The target is a probable Fe(2+)-trafficking protein from Chloroflexota.

Target sequence: MTRETKTITVVQCVKLGQELPALDRPPFPGPLGQRIYDEISKYAYSQWQDQARLLINHYGLNMADPRSQEFLFEQMEAFLFDEGSGAAVAGAPVAGGKGGPARK

Starting antibody Fv, with each chain numbered sequentially: VH: QVQLVQSGAEVKKPGASVKVSCKASGYTFTDHWMHWVRQAPGQGLEWMGYINPENGETNYHQNFKDRVTMTRDTSISTAYMELSRLRSDDTAVYYCARGGIDGRPTVGFDPWGQGTTVTVSS VL: DIVMSQSPSSLSASVGDRVTITCKSSQSLLQDFLWGNFLAWYQQKPGKSPKLLIYWASNRASGVPDRFSGSGSGTDFTLTISSLQPEDFATYYCQQFYDGYTFGQGTKLEIK

Structure prediction before any mutation:
Amino acid sequence: MTRETKTITVVQCVKLGQELPALDRPPFPGPLGQRIYDEISKYAYSQWQDQARLLINHYGLNMADPRSQEFLFEQMEAFLFDEGSGAAVAGAPVAGGKGGPARK
Amino acid sequence: QVQLVQSGAEVKKPGASVKVSCKASGYTFTDHWMHWVRQAPGQGLEWMGYINPENGETNYHQNFKDRVTMTRDTSISTAYMELSRLRSDDTAVYYCARGGIDGRPTVGFDPWGQGTTVTVSS
Amino acid sequence: DIVMSQSPSSLSASVGDRVTITCKSSQSLLQDFLWGNFLAWYQQKPGKSPKLLIYWASNRASGVPDRFSGSGSGTDFTLTISSLQPEDFATYYCQQFYDGYTFGQGTKLEIK
Repeated sequence: MTRETKTITVVQCVKLGQELPALDRPPFPGPLGQRIYDEISKYAYSQWQDQARLLINHYGLNMADPRSQEFLFEQMEAFLFDEGSGAAVAGAPVAGGKGGPARK
Repeated sequence: QVQLVQSGAEVKKPGASVKVSCKASGYTFTDHWMHWVRQAPGQGLEWMGYINPENGETNYHQNFKDRVTMTRDTSISTAYMELSRLRSDDTAVYYCARGGIDGRPTVGFDPWGQGTTVTVSS
Repeated sequence: DIVMSQSPSSLSASVGDRVTITCKSSQSLLQDFLWGNFLAWYQQKPGKSPKLLIYWASNRASGVPDRFSGSGSGTDFTLTISSLQPEDFATYYCQQFYDGYTFGQGTKLEIK
């Protein structure tokens, strides 16, 4: 018979405005990945992943292309921390992205 | 151009300490983590740890945790690695290497310093 | 720690040959569908510091000739030099940065 207390790491989630379960690890190494780990709950990051799937499908992004990665990086940062030029994501369903990849 | 210039070679006796400097130029020093990696003669690369120059926070590999101290002086864009209680198997080339940038996912270490040879002999 | 195993430990080849070097990790380096594999390749010439060649398994770093390419995903990765040049005589290292920062043991490339 095993009794074990599992510690749940929490974060004050800046996206969702409350203390919620943290990610298990930074989503990628480096300062931004660490910032997400420190400030974004696993639930908020999961919402971003859902939004990213919509953006990839809408714009036909190739994830091996650095330009597609840069576009998603900008959308992720806006979604999690700012309101930038990203797609609207307020708690209602979103009919796909609006801004699209940079064309310059 | 981005450069990391390290202090000169050191010869030490067992039990001593060594402090290696790494002066950064050509970029904003506080925007990137700074890593330290060593390479014993004829051997591969061994990651020792990093420092975040913005706030001074460090992360050390378990093998060095009780002997290494990483610091920085932001006024002169310089990182330092100090290894104490030296032993002969600490003889190596010690590199600083620039890591990830805030606002970008990490791609690896670029550039590296020229290396600092530390020889520990009795 | 994630263990990185390189193969072969050394090899000899002639100018113009196609060379492959493999790297195997003890666990998957694929983070999620967004960011790919957290693996880099470095070149180190004798007496010099390492130089970044490939990041995220398959992207060439700035200034790296197109004869260098990376491939693979998950646990198995390959660095390919499509037409070996005399200046490619070096030791090559893979590195994971998925969890910690671990290097492979290196592959020494000698040119006949």

All structures and binding effects described here are computed predictions, not measurements.

## Mutant 1: light D32K

Light Asp32, in CDR-L1, hydrogen-bonds to target Gln49. When you put D32K into the binder, predicted affinity falls. The mutant cannot be placed reliably on the target. Lysine is longer and oppositely charged, so it probably cannot replace aspartate as a short hydrogen-bond acceptor. Light Asp32 stays.

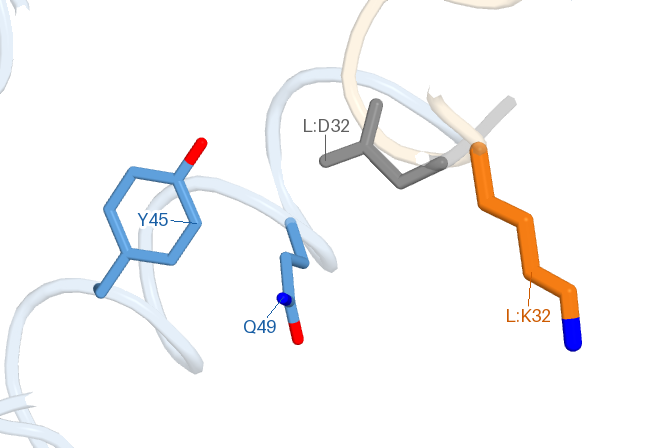
Light D32K beside target Tyr45 and Gln49, with the old side chain gray, the new one orange and target residues blue. Dashes in these pictures mark polar contacts in a single prediction; the discussion ignores those that don't recur across predictions.

## Mutant 2: light N59I

Light Asn59, in CDR-L2, only grazes target Ala64 and Pro66. Introduced into the starting design, N59I produces no net change in predicted binding. The isoleucine rests against target Ala64, a contact that seems too peripheral to matter, and the mutation is not kept.

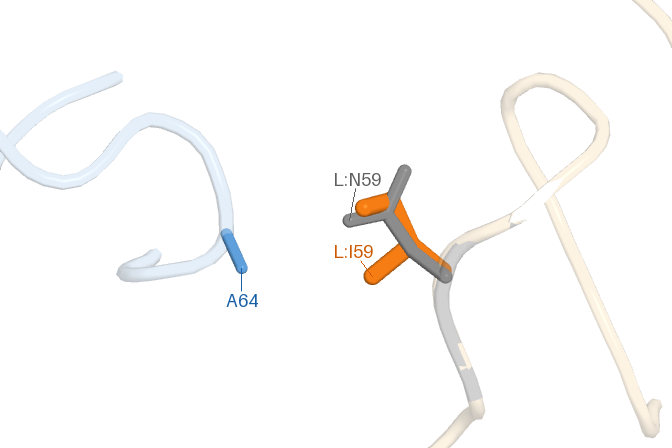
Light N59I beside target Ala64, with the old binder overlaid on the new pose.

## Mutant 3: heavy E57G/light L34I

Heavy Glu57, in CDR-H2, has no stable contact with the target, while light Leu34, in CDR-L1, lies against target Trp48 and Ala52. In silico, the double mutant's affinity is on par with the starting design.

Light Ile34 keeps those partners and reaches target Leu72, and heavy Gly57 remains unengaged. Elsewhere, heavy Asp102 forms a salt bridge with target Arg35, and light Gln31 and Asp32 gain hydrogen bonds. The added contacts bring no evident benefit, and neither mutation is carried forward.

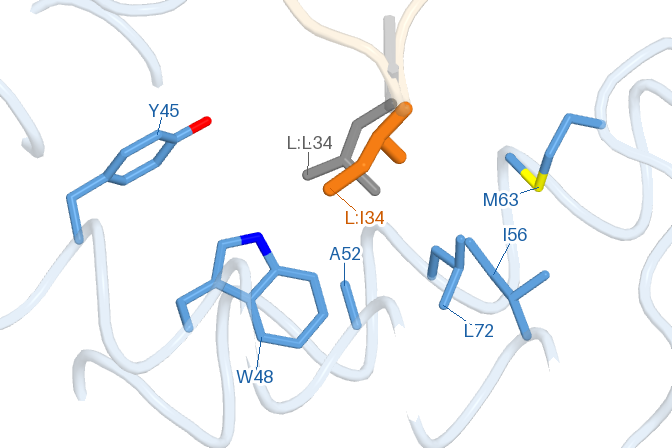
Light L34I among target Trp48, Ala52, Leu72 and their neighbours.

## Mutant 4: heavy R104I

Heavy Arg104, in CDR-H3, makes only glancing contact with target Leu32 and Phe73. After R104I, the binder is expected to lose affinity relative to the starting design. No dependable pose emerges, and the arginine's sparse contacts do not explain the loss. Its charge or its influence on loop shape may matter. The arginine stays.

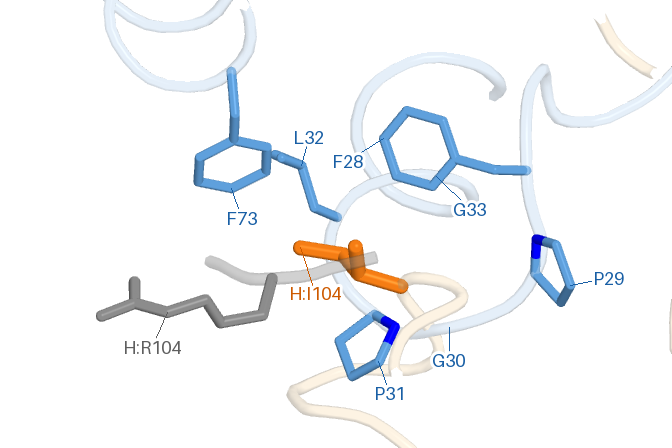
Heavy R104I overlaid on the earlier design's pose, near target Phe28, Leu32 and Phe73.

## Mutant 5: light F33L

Light Phe33, in CDR-L1, lies along a target helix at Gln49, Arg53 and Ile56. When you put F33L into the binder, modelled affinity drops, and the binding pose becomes uncertain. Leucine is still hydrophobic, which suggests that this surface needs the breadth of a flat ring. The mutation is dropped.

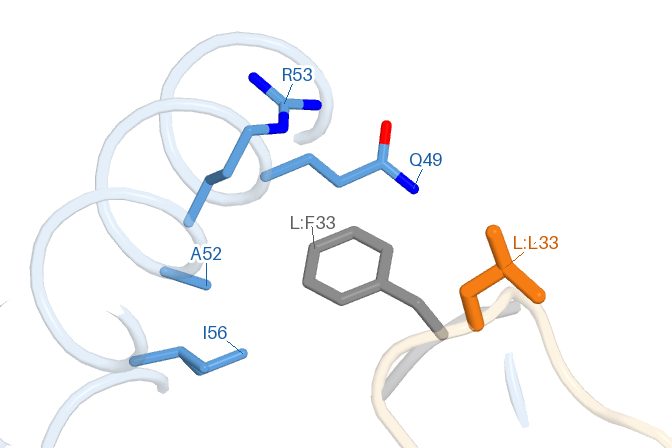
Light F33L against target Gln49, Ala52, Arg53 and Ile56.

## Mutant 6: heavy W33N/light L34F

Heavy Trp33, in CDR-H1, covers target Gly30, Pro31 and Gln34, and light Leu34 meets target Trp48 and Ala52. Introduced together, W33N/L34F produce a loss in predicted binding, with no reliable pose. Asparagine may give up useful packing, or phenylalanine may crowd the target helix, but the effects cannot be separated. The starting design remains the best so far.

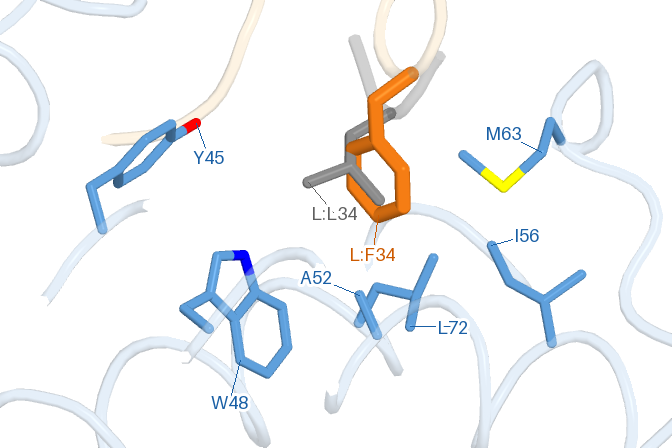
Light L34F among target Trp48, Ala52, Ile56 and Leu72.

## Mutant 7: heavy T106G

Heavy Thr106, in CDR-H3, rests on target Pro29. In silico, the T106G mutant's affinity improves greatly over the starting design.

The glycine backbone hydrogen-bonds to target Gln69. Other parts of the interface also shift: heavy Ile101 meets target Glu70, the light Ser28 backbone bonds to target Arg25, and light Asp32 bonds to target Tyr45. Removing a branched side chain probably lets the loop relax and the Fv settle differently. This becomes the best design so far.

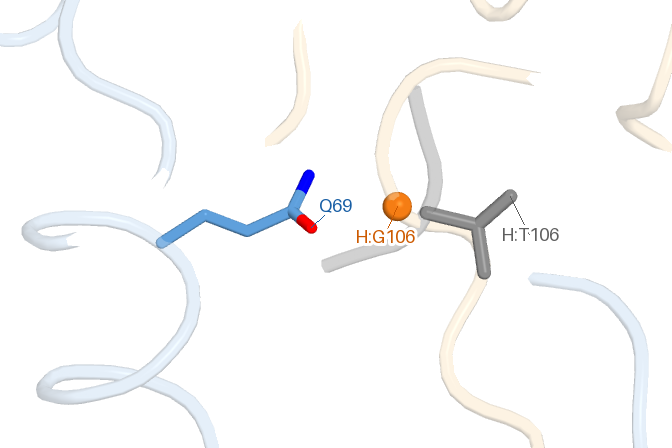
Heavy T106G beside target Gln69, with the old binder overlaid on the new pose.

## Mutant 8: light Q31Y

Light Gln31, in CDR-L1, sits against target Pro27. After Q31Y, the binder shows a predicted gain in affinity over the best design so far. Tyrosine keeps that contact and extends to target Arg25 and Tyr45. Its ring probably covers the surface between the target's proline-rich loop and the adjacent helix better than a narrow, flexible side chain does. Q31Y is carried forward with heavy T106G.

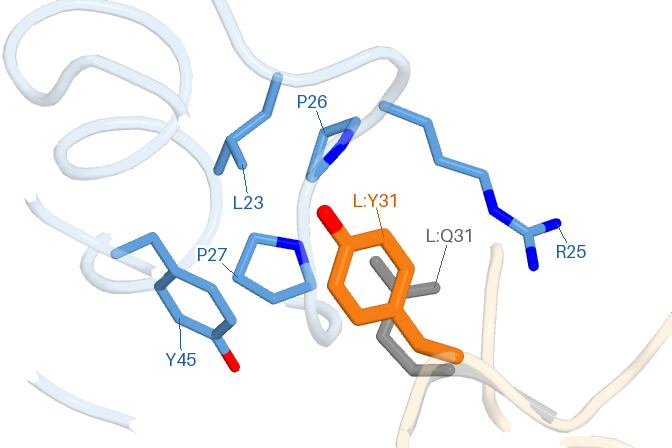
Light Q31Y beside target Arg25, Pro26, Pro27 and Tyr45.

## Mutant 9: light L34I/Y98Q

Light Leu34 touches target Trp48 and Ala52. Light Tyr98, in CDR-L3, lies against target Arg25 and Phe28 and hydrogen-bonds to target Arg25 and the Pro26 backbone. Introduced into the best design so far, L34I/Y98Q produces a gain in computed binding.

Light Ile34 adds contact with target Gln49, and light Gln98 trades the tyrosine's contacts for a hydrogen bond to the target Pro27 backbone. Farther away, heavy Gly103 and target Leu32 bond backbone to backbone, heavy Arg104 forms a salt bridge with target Glu77, and light Tyr31 bonds to the target Arg25 backbone. Some contacts made by heavy Val107 and light Leu30 and Tyr55 disappear.

L34I was part of a neutral pair in mutant 3, but neither mutation is tested alone, so the credit belongs to the pair. Both are kept.

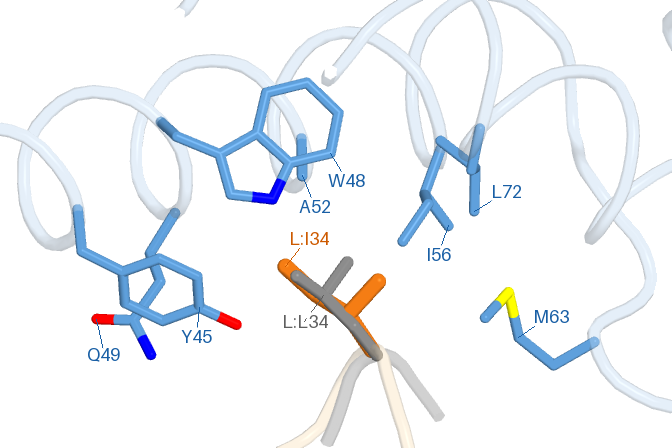
Light L34I among target Trp48, Gln49, Ala52 and their neighbours.

## Mutant 10: heavy G106S/light Y31Q

Heavy Gly106 now has no persistent target contact. Light Tyr31 spans target Arg25, Pro26, Pro27 and Tyr45 and bonds to the backbone of that arginine. When you put G106S/Y31Q into the binder, predicted affinity falls sharply, and no trustworthy pose is found. The pair reverses the favorable Q31Y and restores a side chain where removing one helped, so either or both may be responsible. Neither is kept.

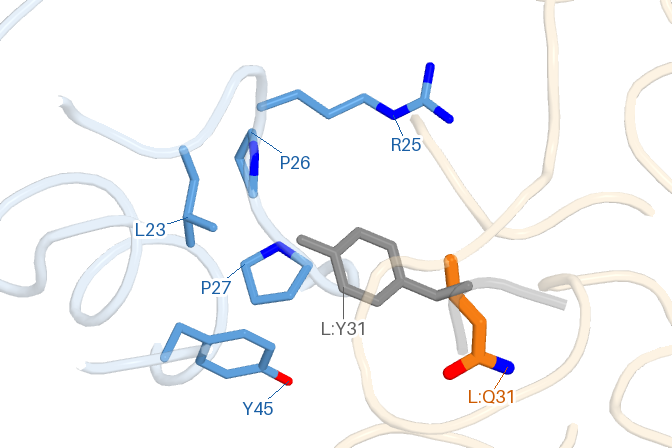
Light Y31Q beside target Arg25, Pro26, Pro27 and Tyr45.

## Mutant 11: light F38L

Light Phe38, in CDR-L1, packs against target Phe28. Introduced into the best design so far, F38L produces a large loss in predicted binding.

Leucine merely brushes target Pro27, Phe28 and Gln69. The heavy Gly103 backbone bond and the heavy Arg104 salt bridge both vanish, and new bonds from light Gln27 and Ser28 to target Arg25 do not compensate. The aromatic contact probably helps position the wider interface. The phenylalanine stays.

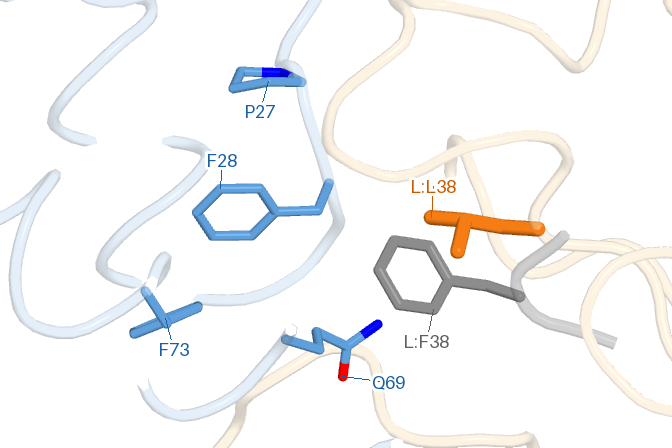
Light F38L near target Pro27, Phe28, Gln69 and Phe73.

## Mutant 12: light Q98F

Light Gln98 hydrogen-bonds to the backbone of target Pro27. In silico, the Q98F mutant's affinity declines steeply relative to the best design so far.

Phenylalanine leans on target Arg25, while light Tyr31 loses its packing against target Pro26 and light Asp32 its packing against target Tyr45. Both glutamine and the original tyrosine can hydrogen-bond to this target loop, so the missing polar group is a likely cause. The mutation is discarded.

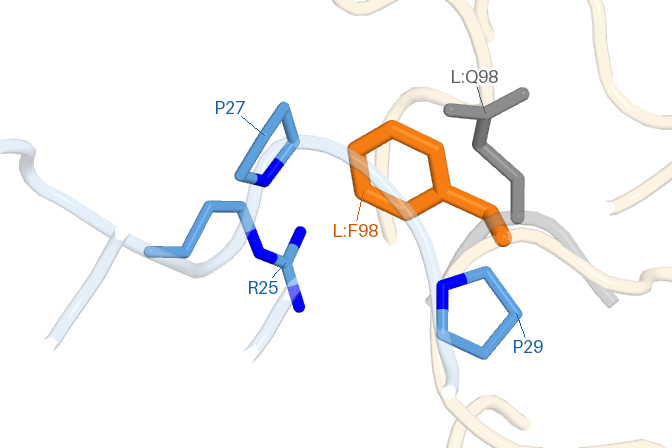
Light Q98F beside target Arg25, Pro27 and Pro29.

## Mutant 13: light W35F

Light Trp35, in CDR-L1, nestles among target Phe28, Gln69, Leu72, Phe73 and Met76 and hydrogen-bonds to target Tyr45. After W35F, the binder is expected to lose affinity.

Phenylalanine touches target Phe28, Tyr45, Phe73 and Met76, but lacks the hydrogen bond and no longer reaches target Gln69 or Leu72. The heavy Gly103 backbone bond also goes, although heavy Arg104 gains a salt bridge to target Glu70. This pocket seems to favor the larger indole ring and its NH, and tryptophan is retained.

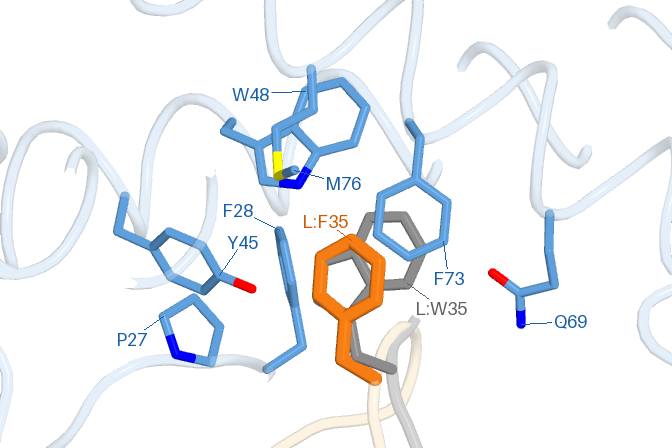
Light W35F among target Phe28, Tyr45, Gln69, Phe73 and Met76.

## Mutant 14: heavy R104K

Heavy Arg104 now lies against target Phe73 and forms a salt bridge with target Glu77. When you put R104K into the binder, computed affinity falls.

Lysine keeps the packing but not the salt bridge, and heavy Gly103 loses its backbone bond even as heavy Gly106 and Val107 pick up contacts. Since isoleucine also fares worse here, neither positive charge nor hydrophobic bulk seems sufficient. Arginine's reach and broad guanidinium group probably matter, and it stays.

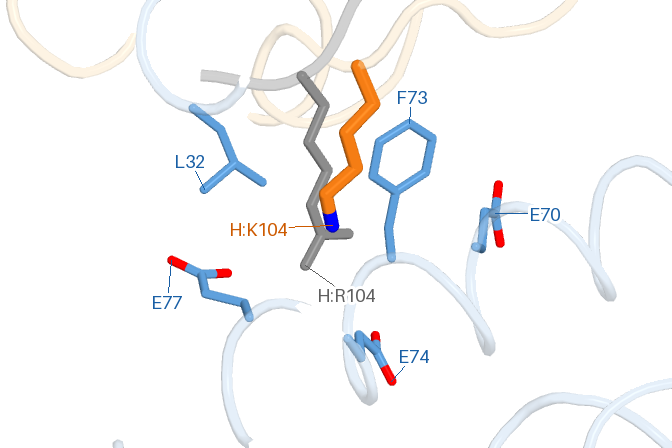
Heavy R104K near target Leu32, Glu70, Phe73 and Glu77.

## Mutant 15: light F38S

Light Phe38 rests on target Phe28. Introduced into the best design so far, F38S produces a large loss in modelled binding.

Serine makes no lasting contact with the target. The heavy Gly103 backbone bond and some packing by light Asp32 and Trp56 are lost, despite new contacts at target Arg25. With hydrophobic leucine and polar serine both faring poorly, the ring itself appears important. The mutation is not kept.

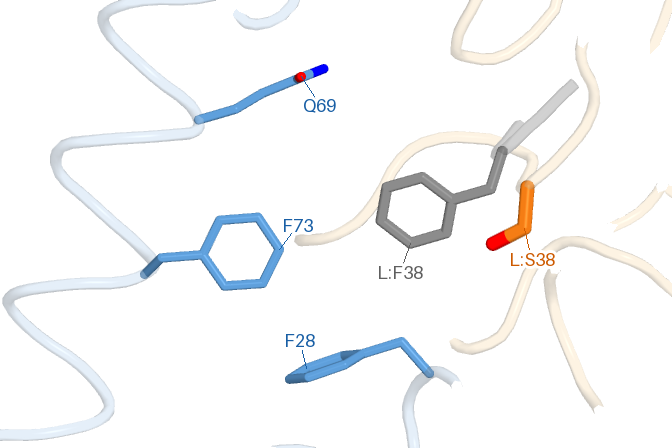
Light F38S near target Phe28, Gln69 and Phe73.

## Mutant 16: heavy P105E/light Y31I

Heavy Pro105, in CDR-H3, sits against target Phe28 and Phe73, while light Tyr31 covers target Arg25 through Pro27 and Tyr45. After P105E/Y31I, the binder shows a large predicted loss in affinity, and its pose is unresolved. Glutamate may force a charge into an aromatic patch, and isoleucine cannot supply tyrosine's ring or hydroxyl, but neither effect is isolated. Both mutations are dropped.

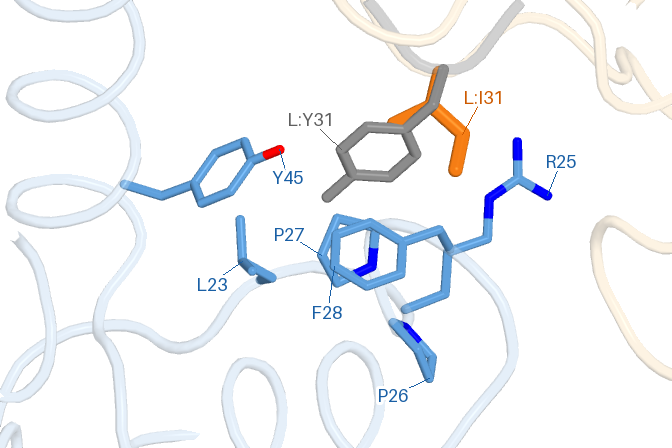
Light Y31I beside target Arg25, Pro26, Pro27 and Tyr45.

## What the predictions favor

The best design overall is mutant 9, which carries heavy T106G and light Q31Y/L34I/Y98Q. Its predicted binding is far better than that of the starting design.

Final sequence: VH: QVQLVQSGAEVKKPGASVKVSCKASGYTFTDHWMHWVRQAPGQGLEWMGYINPENGETNYHQNFKDRVTMTRDTSISTAYMELSRLRSDDTAVYYCARGGIDGRPGVGFDPWGQGTTVTVSS VL: DIVMSQSPSSLSASVGDRVTITCKSSQSLLYDFIWGNFLAWYQQKPGKSPKLLIYWASNRASGVPDRFSGSGSGTDFTLTISSLQPEDFATYYCQQFQDGYTFGQGTKLEIK

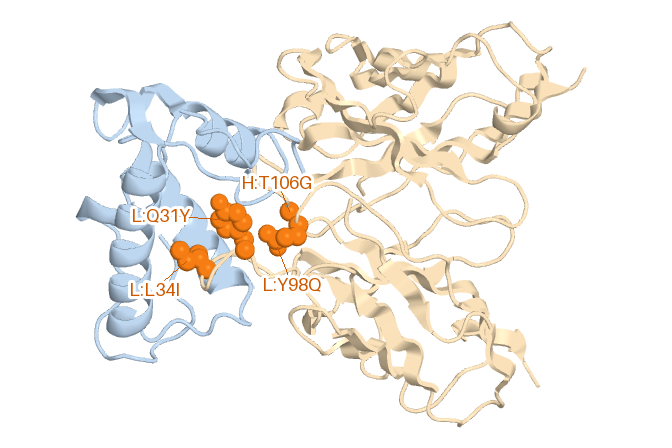
The whole final complex, with the target pale blue, the binder pale orange and side chains that differ from the start as orange spheres.

The predictions favor an aromatic CDR-L1 spread across the target's proline-rich loop and neighbouring helices. Single mutations support tyrosine at light 31, phenylalanine at light 33, tryptophan at light 35 and especially phenylalanine at light 38, against target Phe28. Light 34 accommodates leucine or isoleucine.

Around this core, the favored polar residues are aspartate at light 32 for target Tyr45 and Gln49, glutamine at light 98 for the target Pro27 backbone, and arginine at heavy 104 for target Phe73 and Glu77. Glycine is preferred at heavy 106, probably for the room or flexibility it gives CDR-H3. Heavy Trp33 and Pro105 are sensible to keep, though each is changed only as part of a pair. Heavy 57 and light 59 show little sensitivity to the substitutions tried.

The changes to avoid, on these predictions, are shrinking the CDR-L1 aromatics, reversing the charge at light 32, placing a purely hydrophobic ring at light 98 and replacing heavy Arg104, even with lysine.